The target is eukaryotic translation initiation factor 5 from Adineta steineri.

Target sequence: MPKLLAKVEGTGNGIKTVIVNASAIAKALSRPTTYVTKFFGCELGAQVQMNAKDDRYIVNGSHDCEKLQNLLDAFIKRFVLCPNCDNPETRLVCLVL

Starting minibinder: SRAEHVLRNYIRFGERFARRNHGDAMLRLRAMVREAKRALAAGASARELQRLGHRIMDHIVPN

Predicted structure:
């Protein structure tokens, strides 16, 4: 599972945070790339911008990487289970906390 | 079960979003939430519960 990488861009009222490796994270979670970005927007009360063609996933405002990593961990805990009636063994992600 | 737990988290998330937003899209989101609640009560399969959770998330557009 790759660590979240974020870069703050812009200044003043146009400041935003780009999730640089959003696609890598989504691939590791086997979830659409938009889910984590939507979750960040909802939890932070921030608008988001998502462009799959340009691989750009943005949360408005300045958010440090540690804060976003903590939110990612919460997303994984709440939504990224391996609930397989036959074999529930992506437990490593589910067991982080 | 884990599938039920995860779907309840999607339901809670969808309901919170619907309370904070307005417009016709929230009617569709609430309908998805109601369908998911019915499936939980009916004891739907883990695959169906996962599908319903993804549908709820698809209808959330934070903007």
């Amino acid at each position: 599972m790759p660590k979240l990488l974020a870069k703050v861009e812009g200044t003043g009222n146009g400041i935003k945070t780009v999730i640089v490796n959003a696609s890598a994270i989504a691939k590791a979670l086997s979830r659409p790339t938009t889910y984590v970005t939507k979750f960040f927007g909802c939890e932070l009360g921030a608008q988001v911008q998502m462009n799959a063609k340009d691989d750009r996933y943005i949360v408005n405002g300045s958010h440090d990487c540690e804060k976003l990593q903590n939110l990612l961990d919460a997303f994984i805990k709440r939504f990224v289970l391996c609930p397989n009636c036959d074999n529930p063994e992506t437990r490593l992600v589910c067991l982080v906390l | 079960s884990r599938a039920e737990h995860v779907l309840r988290n999607y339901i809670r998330f969808g309901e919170r979003f619907a309370r904070r937003n307005h417009g016709d899209a929230m009617l569709r989101l609430r309908a998805m939430v109601r369908e998911a609640k019915r499936a939980l009560a009916a004891g739907a399969s883990a695959r169906e519960l996962q599908r319903l959770g993804h549908r709820i998330m698809d209808h959330i557009v934070p903007n």

All structures here are models, and computation, not experiment, decides whether a swap strengthens, weakens or maintains binding.

## Mutant 1

With Arg16His + Gln50His, predicted affinity falls below that of the starting binder, the initial baseline. Arg16, on binder helix 1, loses its salt bridge to target Glu43. The pose shifts, and His50 on helix 3 reaches the target's Cys94 backbone, Leu95 and Leu97, apparently without making up the loss.

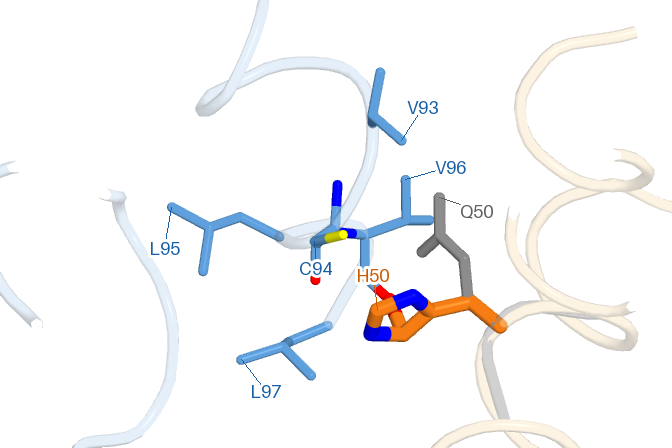
Gln50His near target Cys94, Leu95 and Leu97, with the old side chain overlaid in gray, the new one orange and target residues blue. Only one of the repeated predictions is pictured each time, with dashes for its possible hydrogen bonds; the text follows the consensus of the predictions, so the two can differ.

## Mutant 2

Phe13Leu + Gln50Arg outperforms the baseline in silico and replaces it. On helix 1, the smaller leucine keeps phenylalanine's hydrophobic contacts with target Phe39 and Cys42 but gives up Phe79. Neither residue at position 50 engages the target steadily. Elsewhere, binder Tyr10 meets target Tyr35 and binder His5 hydrogen-bonds to the target's Lys77 backbone. Neither swap can be credited alone.

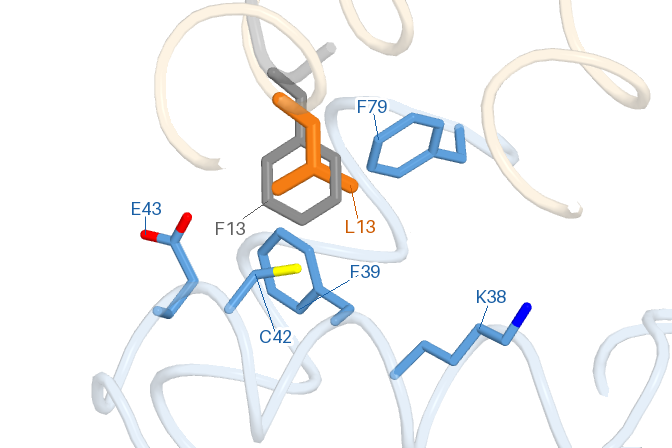
Phe13Leu among target Phe39, Cys42 and Phe79.

## Mutant 3

Predicted affinity falls sharply with Arg2Asn + Met57Asp, and no reliable complex emerges. In the baseline, Arg2 hydrogen-bonds to the target's Val80 backbone and touches Cys82, while Met57 on helix 3 lies against target Tyr35 and Lys38. A short, charged aspartate is probably a poor substitute for that nonpolar packing, though either swap could contribute.

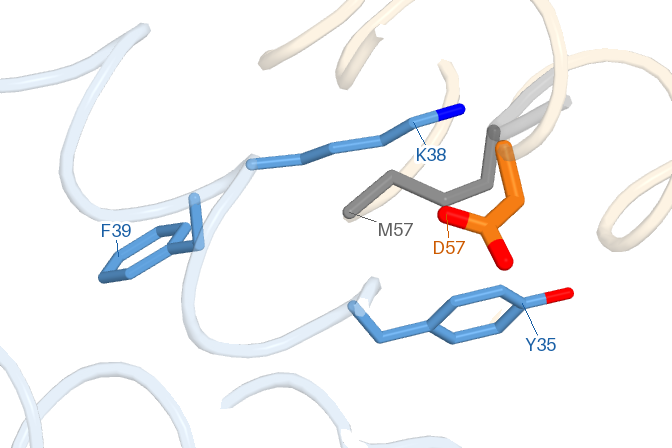
Met57Asp overlaid on the baseline pose, beside target Tyr35 and Lys38.

## Mutant 4

His5Tyr + Met57Asp underperforms by a wide margin in silico, again without a dependable pose. Baseline His5, on helix 1, hydrogen-bonds to the target backbone at Lys77 and Arg78 and touches Pro83. Suspicion falls on Asp57, which this mutant shares with the previous one.

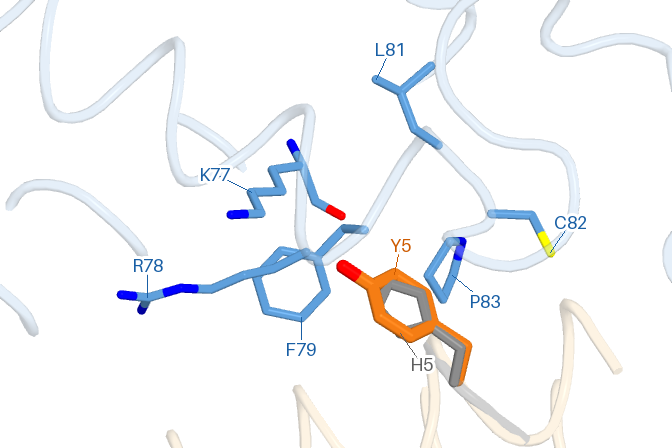
His5Tyr overlaid on the baseline pose, near target Lys77, Arg78 and Pro83.

## Mutant 5

His54Leu + Asn63His brings a steep fall in predicted affinity and leaves the binder's placement uncertain. His54, on helix 3, both packs against and hydrogen-bonds to target Tyr35, and a leucine side chain can only pack. The terminal Asn63 contacts target Gln47 through a backbone hydrogen bond. The two effects cannot be separated.

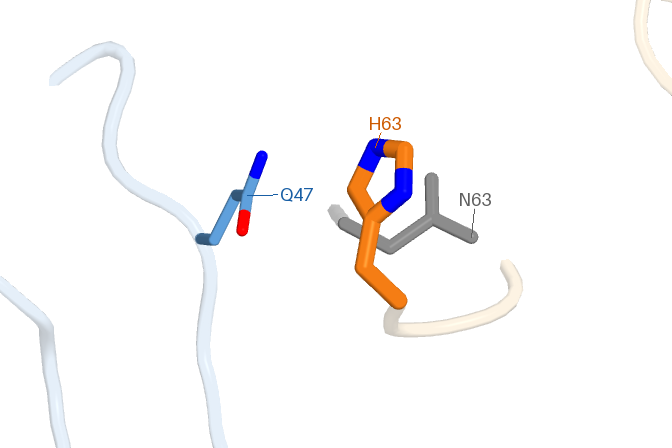
Asn63His beside target Gln47.

## Mutant 6

With His5Tyr alone, predicted affinity rises, and this becomes the baseline. The larger ring rests against target Arg78 in place of histidine's hydrogen bonds and Pro83 contact. Across the interface, binder Ile60 gains packing with target Lys38 and Cys42, so the benefit may be partly indirect. The result also points to Met57Asp as the damaging swap in mutant 4.

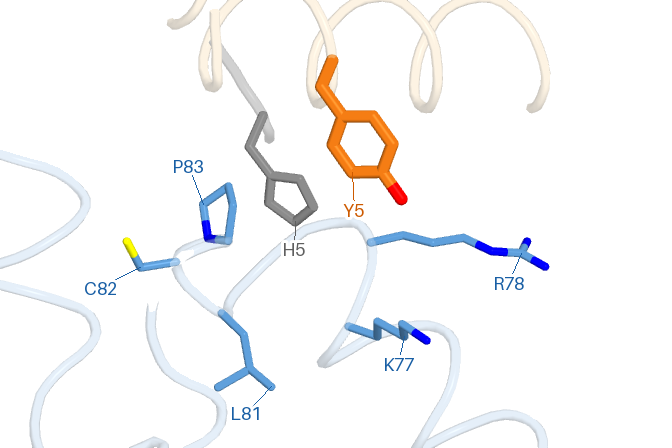
His5Tyr near target Lys77, Arg78 and Pro83.

## Mutant 7

Leu13Met + Arg16His underperforms severely in silico, giving no trustworthy pose. It alters both the leucine that covers target Phe39 and Cys42 and the arginine paired with target Glu43. Histidine is shorter and mostly neutral, so it is unlikely to maintain the salt bridge. Methionine's share in the loss is unknown.

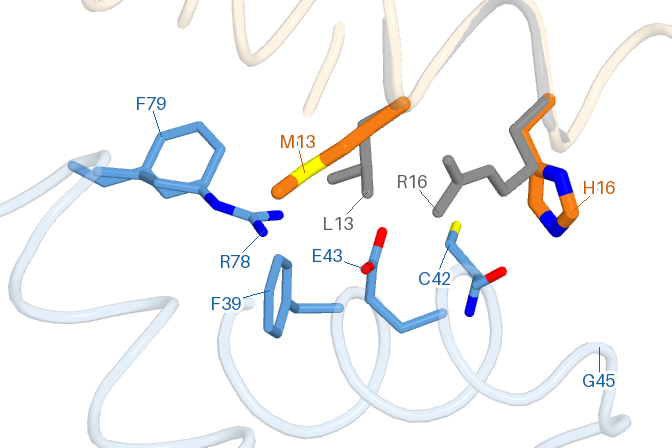
Leu13Met + Arg16His overlaid on the baseline pose, facing target Phe39, Cys42 and Glu43.

## Mutant 8

For Val6Ala + Met57Glu, predicted affinity falls a long way and the complex is poorly defined. Alanine trims the helix 1 side chain that touches target Phe79. Glutamate, though longer than aspartate, still puts a charge where methionine covered target Tyr35 and Lys38. The nearby lysine does not appear to make an acid welcome here.

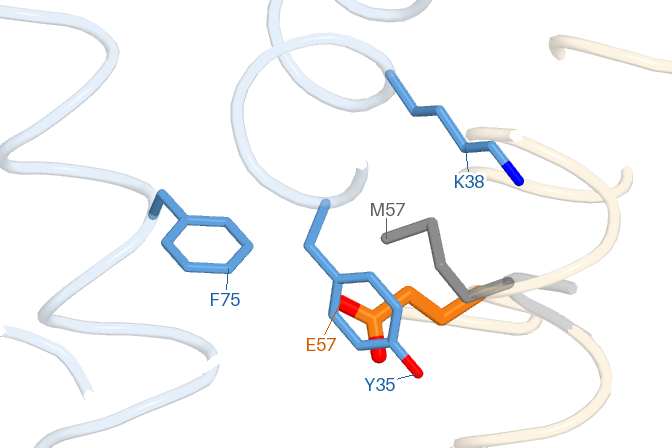
Met57Glu overlaid on the baseline pose, beside target Tyr35 and Lys38.

## Mutant 9

Arg2Met + Arg20Lys leaves predicted affinity about level, and the baseline stands. Met2 keeps arginine's packing with target Cys82 and Pro83 and trades a hydrogen bond to the Leu81 backbone for packing on that residue. Lys20 loses arginine's contacts with target Cys42 and Gly45. Neither arginine seems essential, although opposing effects could cancel.

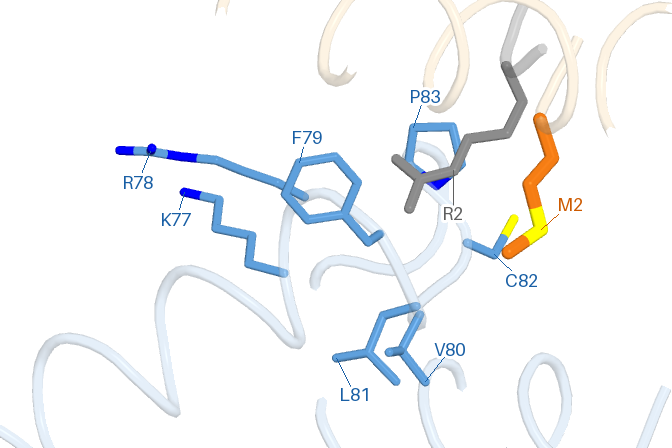
Arg2Met along target Leu81, Cys82 and Pro83.

## Mutant 10

Asp58Trp underperforms in silico. The aspartate, on helix 3, only grazes target Tyr35 and Lys38, and the much larger tryptophan merely brushes Lys38. The added bulk finds no real packing, while binder Val6 loses touch with target Phe79.

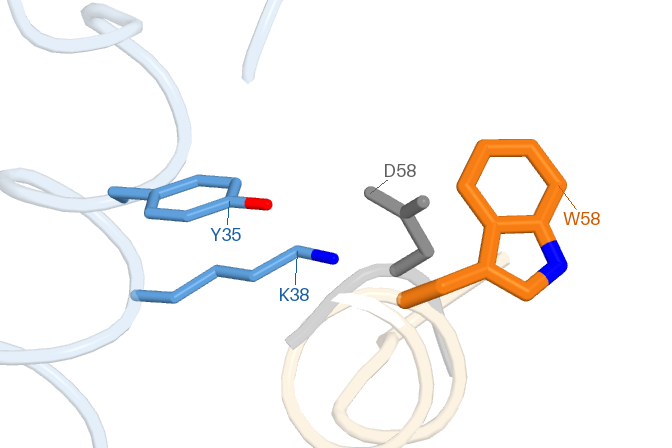
Asp58Trp near target Tyr35 and Lys38.

## Mutant 11

Predicted affinity falls heavily with Leu13Val + Arg16Thr. Val13 still contacts target Phe39 and Cys42 and adds Phe79, but Thr16 only skims Cys42, and the salt bridge to Glu43 is gone. Both new residues are also β-branched, which tends to destabilize a helix and may compound the loss.

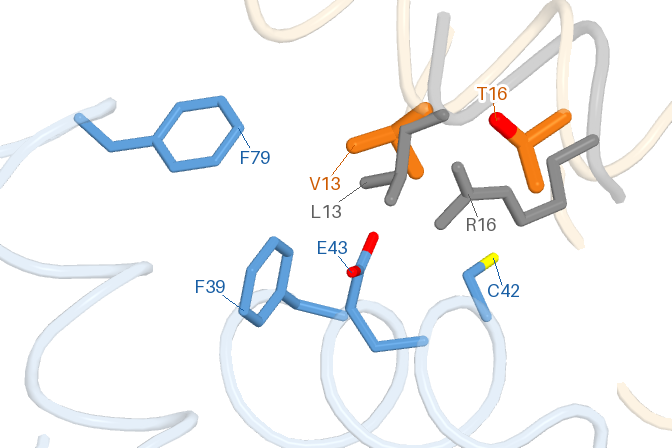
Leu13Val + Arg16Thr facing target Phe39, Cys42, Glu43 and Phe79.

## Mutant 12

Asn21Leu + Pro62Gln outperforms the baseline in silico, and both swaps are kept. Loop residue Asn21 had hydrogen-bonded to target Gln47, and Pro62, at the end of helix 3, had packed against target Val48 and Met50. Neither replacement makes a steady contact, so local interactions do not explain the gain. The binder may settle differently: its Phe17 now meets target Lys38, and its Asp58 hydrogen-bonds to target Tyr35.

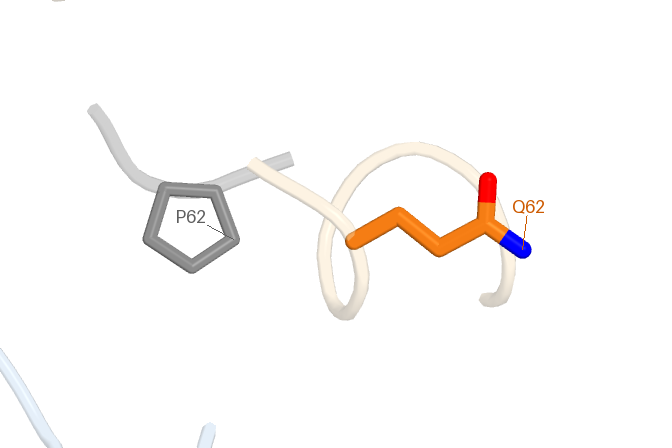
Pro62Gln, with the old binder overlaid on the new pose and no target residue close enough to draw.

## Mutant 13

With Arg16Val, predicted affinity falls. Valine makes no lasting target contact, whereas arginine pairs with Glu43. This single swap suggests that the salt bridge is worth more than any repulsion from the target's nearby Arg78, consistent with the earlier mutants that lost Arg16.

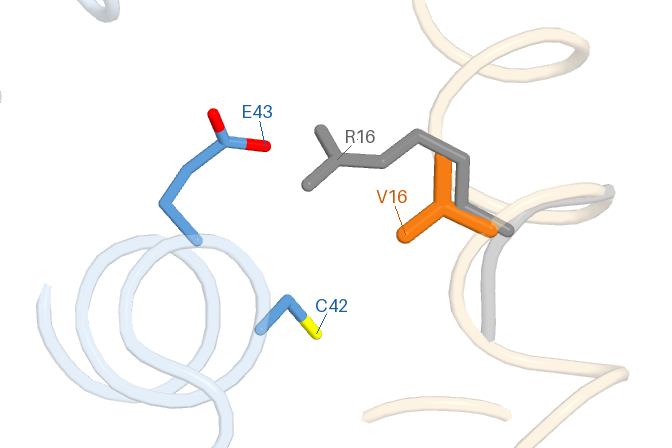
Arg16Val opposite target Cys42 and Glu43.

## Mutant 14

The reversal Tyr5His performs about the same in silico, so tyrosine stays. Both residues hydrogen-bond to the target's Lys77 backbone, but only tyrosine packs against Arg78 and Pro83. Its earlier advantage therefore seems to depend on the rest of the binder.

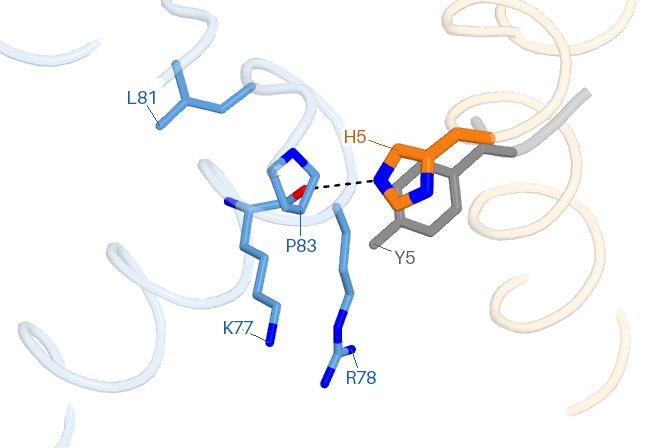
Tyr5His near target Lys77, Arg78 and Pro83.

## Mutant 15

Val61Ala causes a large fall in predicted affinity. Valine, near the end of helix 3, nestles against target Thr34, Tyr35 and Lys38, while alanine reaches only Lys38. So large an effect from removing two methyl groups suggests that close nonpolar packing here anchors the helix.

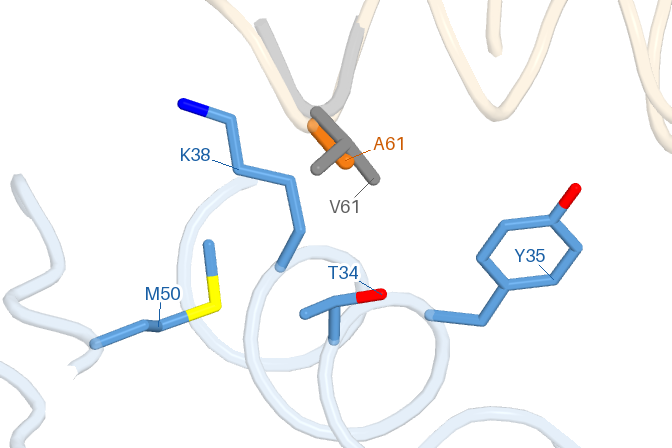
Val61Ala against target Thr34, Tyr35 and Lys38.

## Mutant 16

Arg2Pro + Leu13Ser substantially underperforms in silico. Pro2 keeps contact with target Cys82 but loses Pro83 and the hydrogen bond to the Val80 backbone. Small, polar Ser13 abandons target Phe39 and Cys42 and scarcely reaches Phe79. Uncovering that hydrophobic patch is a plausible cause, though proline may add to the cost.

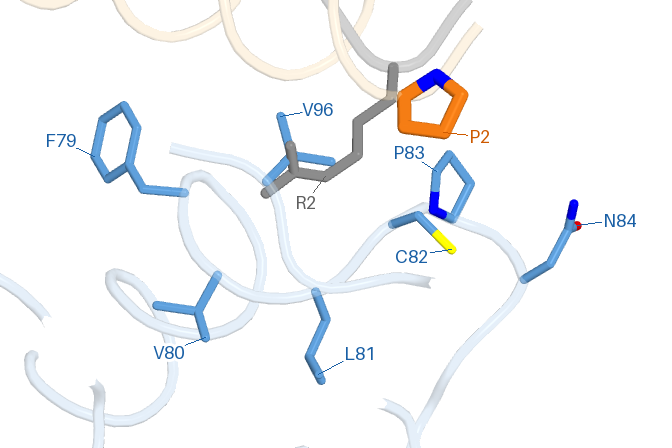
Arg2Pro near target Val80, Cys82 and Pro83.

## Mutant 17

His22Pro leaves predicted affinity essentially unchanged and is not adopted. Neither residue at this binder loop position engages the target steadily. Binder Arg20 loses its hydrogen bond to the target's Gly41 backbone at no evident cost.

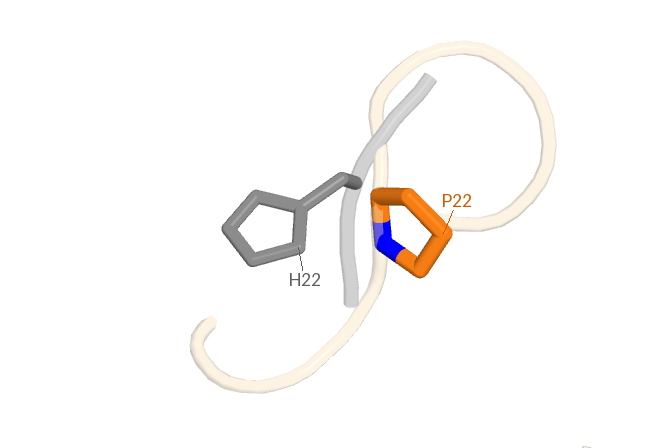
His22Pro, with no target residue close enough to draw.

## The resulting binder

The best design is mutant 12, which carries His5Tyr + Phe13Leu + Asn21Leu + Gln50Arg + Pro62Gln. It far outperforms the starting binder in silico, and its interface is modelled with confidence.

Final sequence: SRAEYVLRNYIRLGERFARRLHGDAMLRLRAMVREAKRALAAGASARELRRLGHRIMDHIVQN

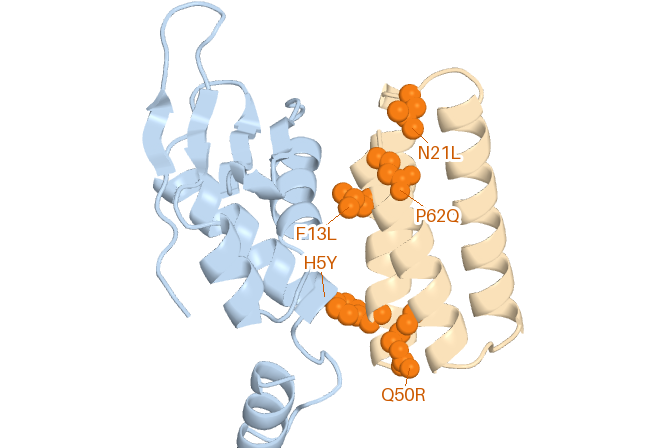
The final complex, with the target pale blue, the binder pale orange and side chains that differ from the start as orange spheres.

## What the target wants

The predictions favor close nonpolar packing from two binder helices, supported by a salt bridge. On helix 3, Val61 and Met57 cover target Tyr35 and the hydrocarbon stem of Lys38, with His54 and Asp58 adding hydrogen bonds to Tyr35. On helix 1, they favor a hydrophobic residue such as Leu13 over target Phe39 and Cys42, and the long, positive Arg16 opposite target Glu43. Binder Val6, Asn9 and Tyr10 surround target Phe79, though their individual contributions are untested.

There appears to be more freedom at the edges. Binder position 5 accepts tyrosine or histidine, position 22 tolerates proline, and Met2 with Lys20 is neutral as a pair.

The predictions argue against shrinking Val61, putting an acid at 57, giving up Arg16 or placing tryptophan at 58. Less certainly, because they come with other swaps, serine at 13 and leucine at 54 are also best avoided.